A binder for this site on the ribonuclease VapC faced a mixed chemical problem. Leucine, valine, proline and phenylalanine side chains offered nonpolar surface to bury, but among them lay an aspartate, several arginines and exposed backbone groups, which are costly to take out of water unless they find polar partners.

The target sequence: MILLDTNVISEALRPAPSPEVVRWLDANFAGSAISSITILELGAGLALLNAGKRKDALENAITRTVRRFGSRVYAFDAAAAHTAAALLAEARARGLALHQIPNKLADLQIAGIALAYGLDLATRNVGDFEGLRLKLINPWSVGT

The starting design, a 64-residue minibinder: MSLEELLEEYAKSPEHSKIYGLAKAFIKALGEYTVDEIKEALRRKYSESELERIYFFHDLHSHQ

Predicted starting complex, target first:
Amino acid sequence: MILLDTNVISEALRPAPSPEVVRWLDANFAGSAISSITILELGAGLALLNAGKRKDALENAITRTVRRFGSRVYAFDAAAAHTAAALLAEARARGLALHQIPNKLADLQIAGIALAYGLDLATRNVGDFEGLRLKLINPWSVGT
Amino acid sequence: MSLEELLEEYAKSPEHSKIYGLAKAFIKALGEYTVDEIKEALRRKYSESELERIYFFHDLHSHQ
Repeated sequence: MILLDTNVISEALRPAPSPEVVRWLDANFAGSAISSITILELGAGLALLNAGKRKDALENAITRTVRRFGSRVYAFDAAAAHTAAALLAEARARGLALHQIPNKLADLQIAGIALAYGLDLATRNVGDFEGLRLKLINPWSVGT
Repeated sequence: MSLEELLEEYAKSPEHSKIYGLAKAFIKALGEYTVDEIKEALRRKYSESELERIYFFHDLHSHQ
């Protein structure tokens, strides 16, 4: 199962998405999941838009898209939280540079979910997750 | 052009893939056909796995 970072879904929502990302999503949809962190990030982006038909249409598209994942939606739950906290504790104990641990709360939470549930991670920004025990996939550059 | 001809045209010359092309055809067909008519035409030719992916890409682009 491959957990999708928010940037993968955000690309697919664009009017003219990357052909590589579209092909990758088509081939991998049934084996893909999203997290509650992605739902939050998409909703936060919506909240910044002016009220109107465009915002309503985008909200409907996001809601339907999330529903298509069905049971393939992973929460930032207690297991993910313990795993994310363990990453920070390991970094401190080993004296690792903080850039070897996700420095953004959302990325730390997504990494915690992926590790707790044995998921691979699809993201544009593989560098944000380097040094973790995760299989990282960049849908923009698969096969290069 | 009939609904079946529209769907077949988009499937043969997809923007990125057959599935993505059919999702775009779904959006275009809504100008003339109902959701139920389009879904029924798709169910006659494509598998449940293919339909799920067509609907996924249709939902992603339904705001456009």

Every complex described here was modelled, and every binding outcome was predicted from those models rather than measured.

At the start, the binder's fourth helix laid Phe56, Phe57 and Leu60 against the nonpolar surface, while its Arg53 and Asp59 formed salt bridges with target Asp26 and Arg68, respectively. Binder residues 16 to 20 and the C-terminal tail extended the interface. Each mutant was made from the running best, initially this design.

## Mutant 1: positions 17 and 52

Changing serine 17 to threonine and glutamate 52 to phenylalanine made predicted affinity fall sharply. Binder Ser17, in a loop, had hydrogen-bonded to target Asp26, and Glu52, in helix 4, had rested against target Phe29. The mutant could not be placed reliably, so neither substitution could be singled out.

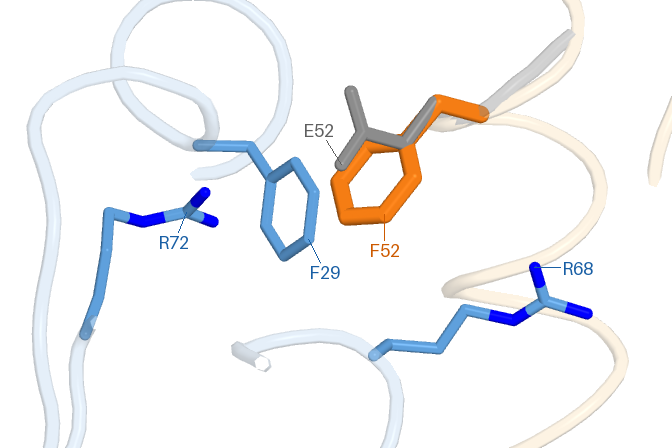
Glutamate 52 to phenylalanine, overlaid on the earlier pose, with the old side chain gray, the new one orange, and target Phe29, Arg68 and Arg72 blue. In every panel, a dashed line is a polar contact in that particular model; the text counts only contacts that most of the models share.

## Mutant 2: positions 55 and 57

With tyrosine 55 changed to methionine and phenylalanine 57 to alanine, the binder was predicted to bind far worse. Its Tyr55 had lain against target Arg68, and its Phe57 had covered target Val22, Leu25 and Asp26. No dependable pose emerged, plausibly because removing both rings left too little surface to bury.

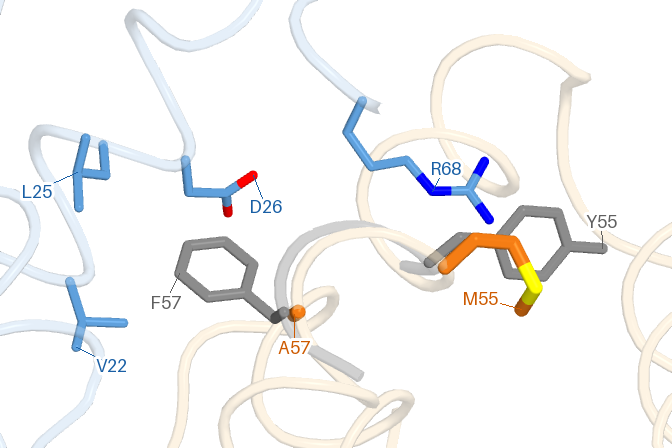
Phenylalanine 57 to alanine and tyrosine 55 to methionine, on the earlier pose, near target Val22, Leu25 and Arg68.

## Mutant 3: positions 27 and 63

Isoleucine 27 to leucine, together with histidine 63 to tyrosine, increased predicted affinity. In the binder's tail, Tyr63 kept the histidine's hydrogen bond to the backbone of target Leu13 and its packing against target Leu13, Ala57, Leu58 and Ala61, and also reached target Arg54. The larger ring probably suited this nonpolar patch, although position 27, in helix 2 and without lasting target contact, may have helped indirectly. Both substitutions were carried forward.

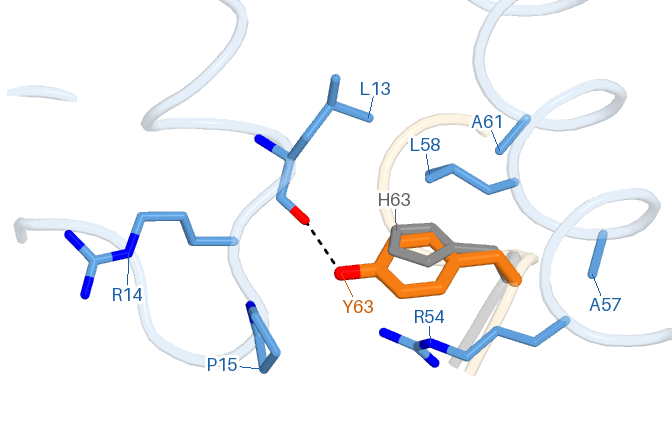
Histidine 63 to tyrosine among target Leu13, Arg54, Ala57, Leu58 and Ala61.

## Mutant 4: positions 59 and 61

Changing aspartate 59 and histidine 61 to tryptophan made the modelled interaction much weaker. Binder Asp59 had paired with target Arg68, and binder His61 had hydrogen-bonded to the backbone of target Ala12. Bulky indoles probably disrupted these polar contacts, but the model gave no trustworthy placement.

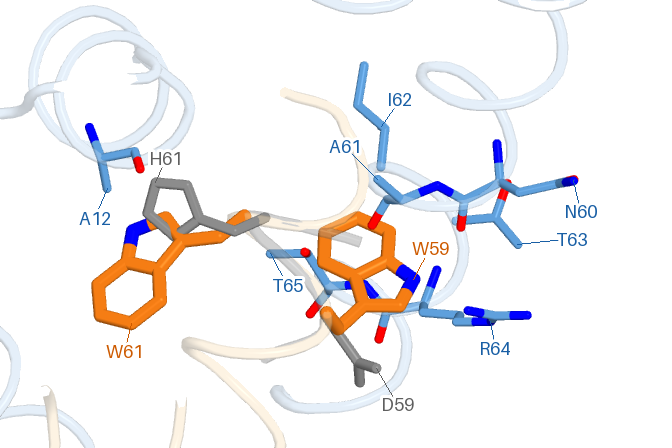
Aspartate 59 and histidine 61 to tryptophan, on the earlier pose, near target Ala12, Arg64 and Thr65.

## Mutant 5: positions 14 and 64

When proline 14 went to glutamate and glutamine 64 to leucine, predicted affinity rose. Binder Leu64 lay against target Pro15 as the glutamine had, perhaps a better match for that nonpolar ring. Loop position 14 made no persistent target contact before or after. Binder His61 also gained a hydrogen bond to the backbone of target Arg14 and lost contact with target Pro15. The pair shared the credit and entered the running best.

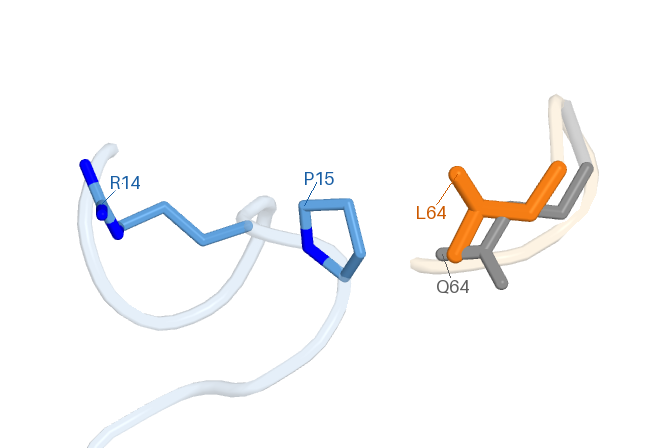
Glutamine 64 to leucine beside target Arg14 and Pro15.

## Mutant 6: positions 16 and 58

Converting histidines 16 and 58 to phenylalanine decreased predicted affinity greatly. Binder His16 had hydrogen-bonded to the backbone of target Pro17 and touched target Pro19 and Val22, whereas binder His58 had no regular partner on the target. Phenylalanine could not supply that bond, but with the pose uncertain, the cause stayed open.

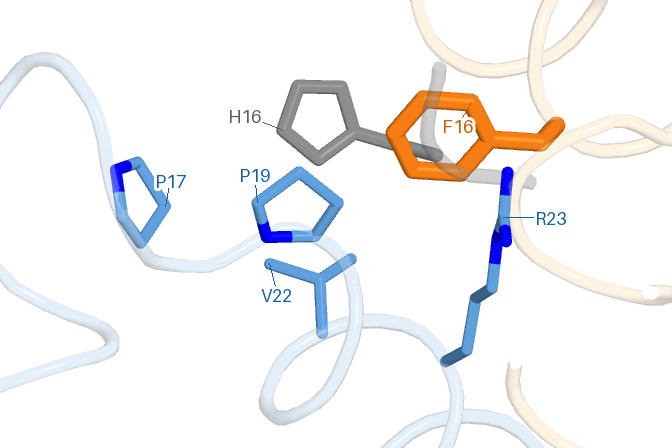
Histidine 16 to phenylalanine, on the earlier pose, near target Pro17, Pro19 and Val22.

## Mutant 7: positions 16 and 24

Histidine 16 to phenylalanine, now with lysine 24 to leucine, gave a mutant predicted to bind worse. Binder Phe16 settled against target Pro17, Pro19 and Val22, trading the backbone hydrogen bond for nonpolar contact. Position 24, in helix 2, had no stable target contact in either form. The cost could have come from that trade or from an indirect effect of the leucine.

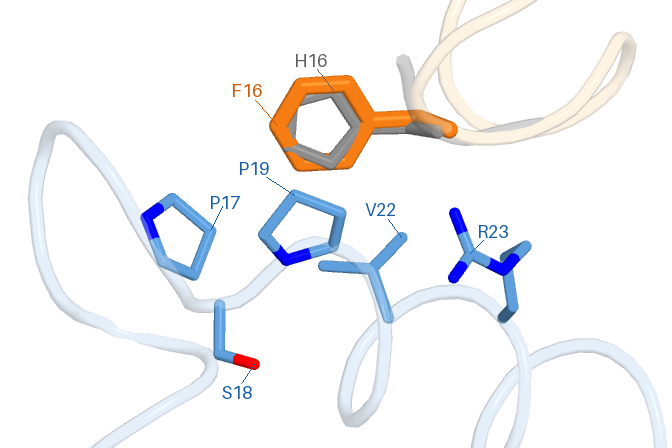
Histidine 16 to phenylalanine beside target Pro17, Pro19 and Val22.

## Mutant 8: positions 15, 55 and 63

Glutamate 15 to alanine, tyrosine 55 to tryptophan and tyrosine 63 to isoleucine together weakened the modelled interaction greatly. Binder Ile63 only grazed target Ala57, giving up the tyrosine's broad packing and its hydrogen bond to target Leu13. Binder Ala15 lost the glutamate's contact with target Pro19 and the backbone hydrogen bond to target Arg23. Since binder Trp55 still met target Arg68, the other substitutions seemed the likelier causes.

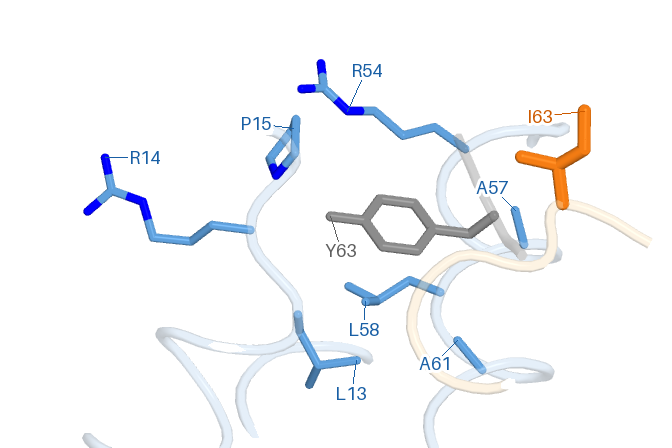
Tyrosine 63 to isoleucine near target Leu13, Ala57, Leu58 and Ala61.

## Mutant 9: positions 16 and 59

With histidine 16 and aspartate 59 both changed to phenylalanine, predicted affinity fell steeply. In the running best, Asp59 formed salt bridges with target Arg64 and Arg68. An uncharged ring could not replace them, which may explain why no convincing complex emerged.

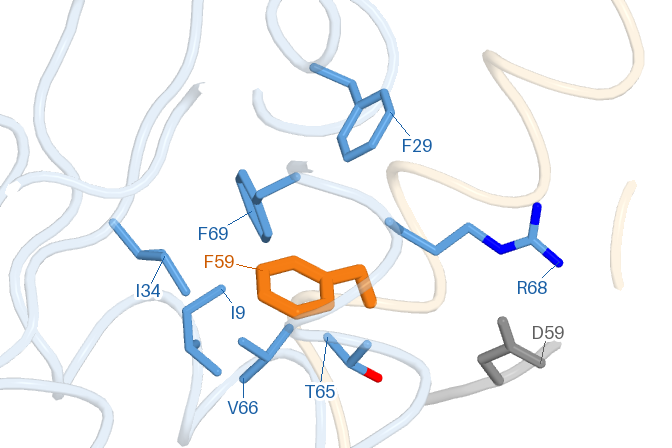
Aspartate 59 to phenylalanine, on the earlier pose, near target Thr65, Arg68 and Phe69.

## Mutant 10: positions 19 and 56

The mutant taking isoleucine 19 to tyrosine and phenylalanine 56 to glutamate was predicted to bind much worse. Binder Ile19 had touched target Asp26, and binder Phe56 had nestled among target Phe29, Thr65 and Phe69. The new pose was unresolved, but burying a carboxylate in that aromatic patch would probably have been costly.

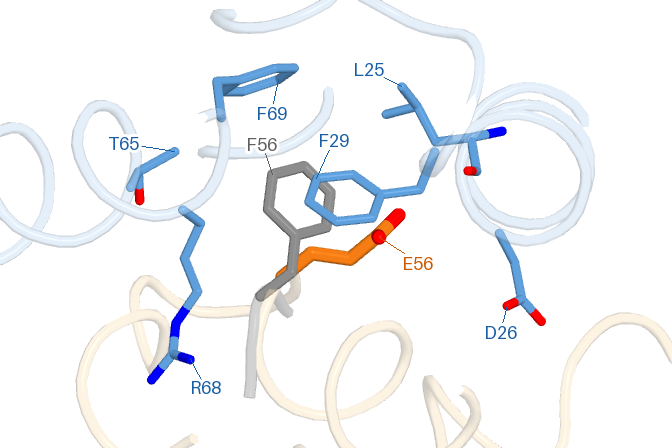
Phenylalanine 56 to glutamate, on the earlier pose, near target Phe29, Thr65 and Phe69.

## Mutant 11: positions 53 and 60

Arginine 53 to lysine, with leucine 60 to valine, decreased predicted affinity. Binder Lys53 kept the salt bridge to target Asp26 and added a hydrogen bond to its backbone, while binder Val60 still met target Ala12, Leu13 and Thr65. The contacts did not explain the decrease, though the shorter valine may have fitted less snugly.

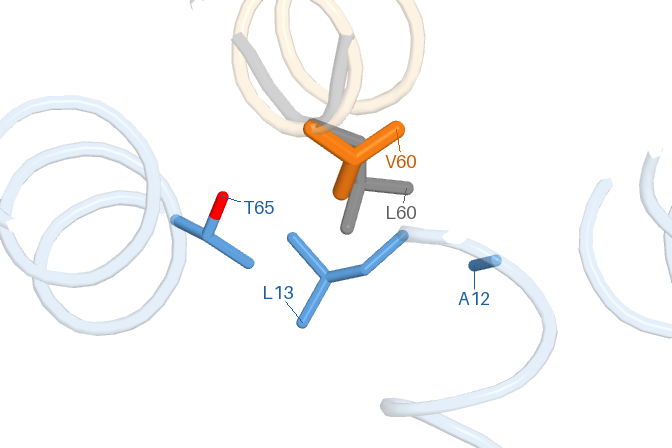
Leucine 60 to valine beside target Ala12, Leu13 and Thr65.

## Mutant 12: positions 15, 20 and 57

After glutamate 15 and tyrosine 20 went to leucine and phenylalanine 57 to tryptophan, the modelled interaction became far weaker. Binder Leu15 lost hold of target Pro19 and Arg23, and binder Leu20 merely brushed target Val22. Binder Trp57 gained target Ala12 but left target Asp26, which also lost its hydrogen bond from binder Ser17. The larger ring may have displaced the neighbouring binder loop.

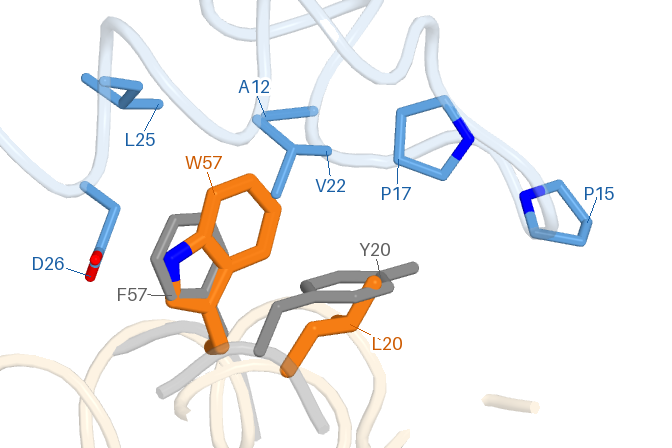
Phenylalanine 57 to tryptophan and tyrosine 20 to leucine near target Ala12, Val22, Leu25 and Asp26.

## Mutant 13: positions 20 and 64

Changing tyrosine 20 to phenylalanine and leucine 64 to lysine brought a large fall in predicted affinity. Binder Tyr20 had contacted target Pro17 and Val22, and binder Leu64 target Pro15. Either the missing hydroxyl or the new charge could have mattered, and there was no reliable pose to distinguish them.

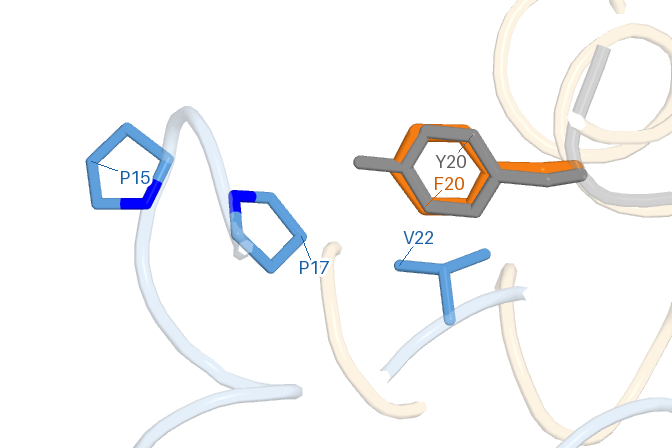
Tyrosine 20 to phenylalanine near target Pro15, Pro17 and Val22.

## Mutant 14: positions 14 and 15

With glutamate 14 returned to proline and glutamate 15 changed to tryptophan, the design was predicted to bind far worse. Binder Glu15 had touched target Pro19 and made a backbone hydrogen bond to target Arg23. Placement became uncertain, perhaps because the loop changed shape or lost negative charge near that arginine.

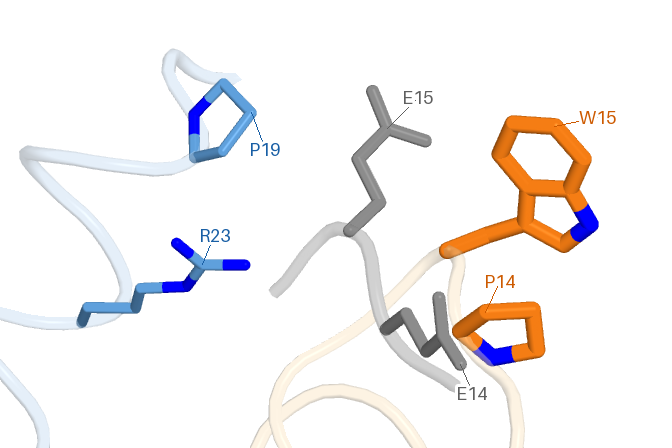
Glutamate 15 to tryptophan and glutamate 14 to proline, on the earlier pose, near target Pro19 and Arg23.

## Mutant 15: positions 7, 13 and 16

Leucine 7 to phenylalanine, serine 13 to glutamate and histidine 16 to phenylalanine made the modelled interaction stronger. Binder Phe16 again exchanged a hydrogen bond for packing across target Pro17, Pro19 and Val22. Neither position 7, in helix 1, nor loop position 13 engaged the target consistently, before or after. Because Phe16 had made the same contacts in mutant 7, the accompanying substitutions probably decided the difference, possibly through the binder's own structure. All three joined the running best.

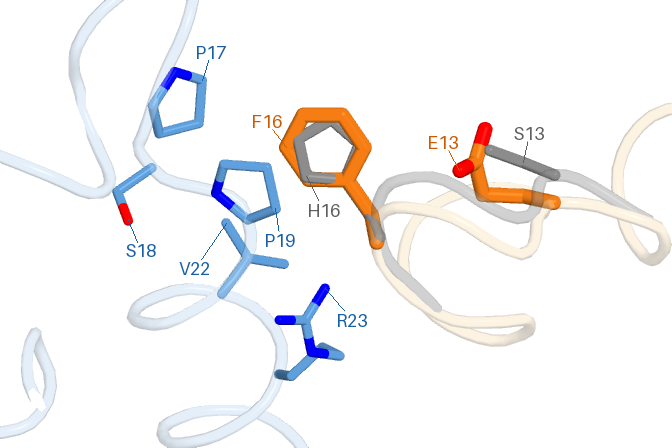
Histidine 16 to phenylalanine and serine 13 to glutamate, with target Pro17, Pro19, Val22 and Arg23.

## Mutant 16: positions 57 and 62

Phenylalanine 57 to histidine, with serine 62 to methionine, sharply decreased predicted affinity. Histidine offered a more polar ring to target Val22 and Leu25, and methionine could not keep the serine's hydrogen bond to target Arg64. Both were plausible costs, though the model settled on no clear arrangement.

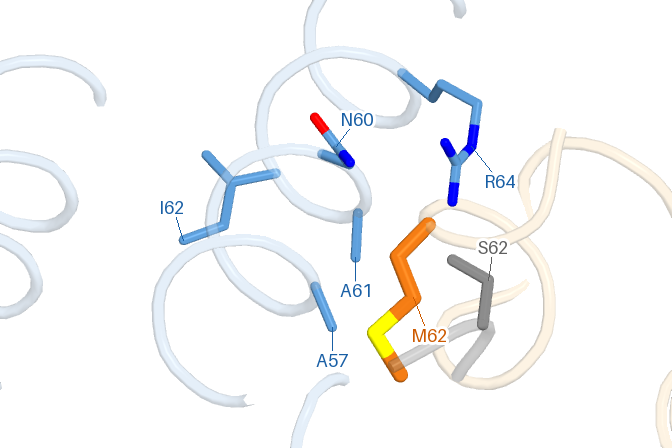
Serine 62 to methionine, on the earlier pose, near target Asn60, Ala61 and Arg64.

## Mutant 17: positions 53 and 62

When arginine 53 went to asparagine and serine 62 to proline, predicted affinity fell a long way. Neutral asparagine could not form the salt bridge to target Asp26, while proline lacked the hydroxyl for target Arg64 and may have bent the binder's tail. No credible pose was available to check either inference.

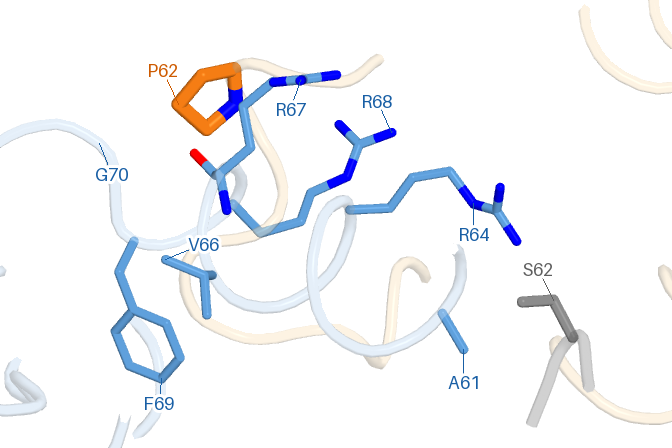
Serine 62 to proline, on the earlier pose, near target Ala61, Arg64 and Arg68.

## Mutant 18: positions 52 and 64

Changing glutamate 52 and leucine 64 to tryptophan left the modelled interaction much weaker. Binder Glu52 had only skimmed target Phe29 and Arg68, and binder Leu64 had rested on target Pro15. These modest contacts did not readily explain so large a loss, and the mutant's placement was doubtful.

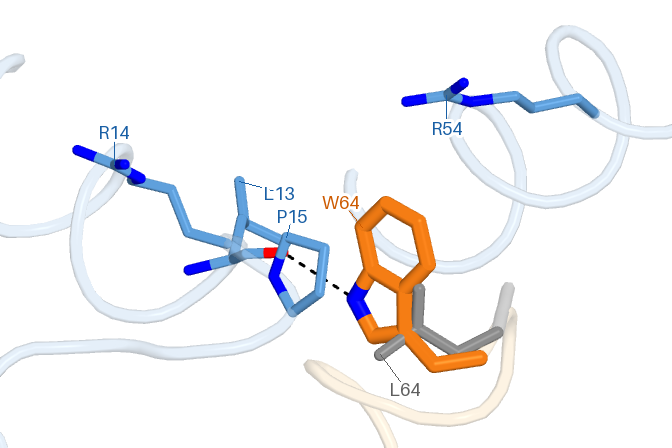
Leucine 64 to tryptophan near target Leu13, Arg14, Pro15 and Arg54.

## Mutant 19: positions 16, 53 and 55

Phenylalanine 16 to lysine, arginine 53 to asparagine and tyrosine 55 to lysine produced a mutant predicted to bind far worse. It gave up the salt bridge to target Asp26 and put positive charges where rings had met target Pro17, Pro19, Val22 and Arg68. Lost packing and repulsion from that arginine probably contributed, although no dependable complex was obtained.

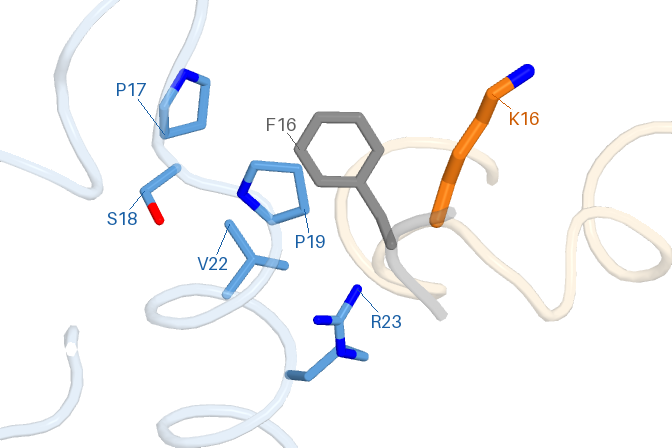
Phenylalanine 16 to lysine, on the earlier pose, near target Pro17, Pro19 and Val22.

## What the predictions favored

The best design overall was mutant 15, which also carried the substitutions of mutants 3 and 5 and was predicted to bind far better than the start.

Its sequence: MSLEELFEEYAKEEEFSKIYGLAKAFLKALGEYTVDEIKEALRRKYSESELERIYFFHDLHSYL

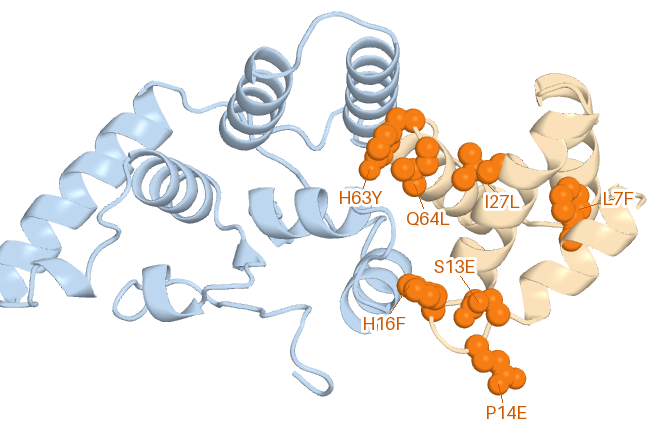
The whole final complex, with the target pale blue, the binder pale orange and side chains that differ from the start as orange spheres.

The predictions favored a nonpolar centre on the binder's fourth helix: Phe56 against target Phe29 and Phe69, Phe57 against target Val22 and Leu25, and Leu60 against target Ala12 and Leu13. Around it they favored matched polar groups, with binder Arg53 and Ser17 meeting target Asp26, binder Asp59 meeting target Arg64 and Arg68, binder Ser62 meeting target Arg64, and binder His61 bonding to the target's backbone.

At the edges, the preferred design had tyrosine at 63 to combine packing with a hydrogen bond, leucine at 64 against target Pro15, glutamate at 15, and tyrosines at 20 and 55. Phenylalanine at 16 was favored in only one combination. Since substitutions always came in groups, each single-position preference remained an inference. Taken together, the predictions argued against shrinking the central side chains or making them polar, removing the salt-bridging charges, and crowding the interface with tryptophan.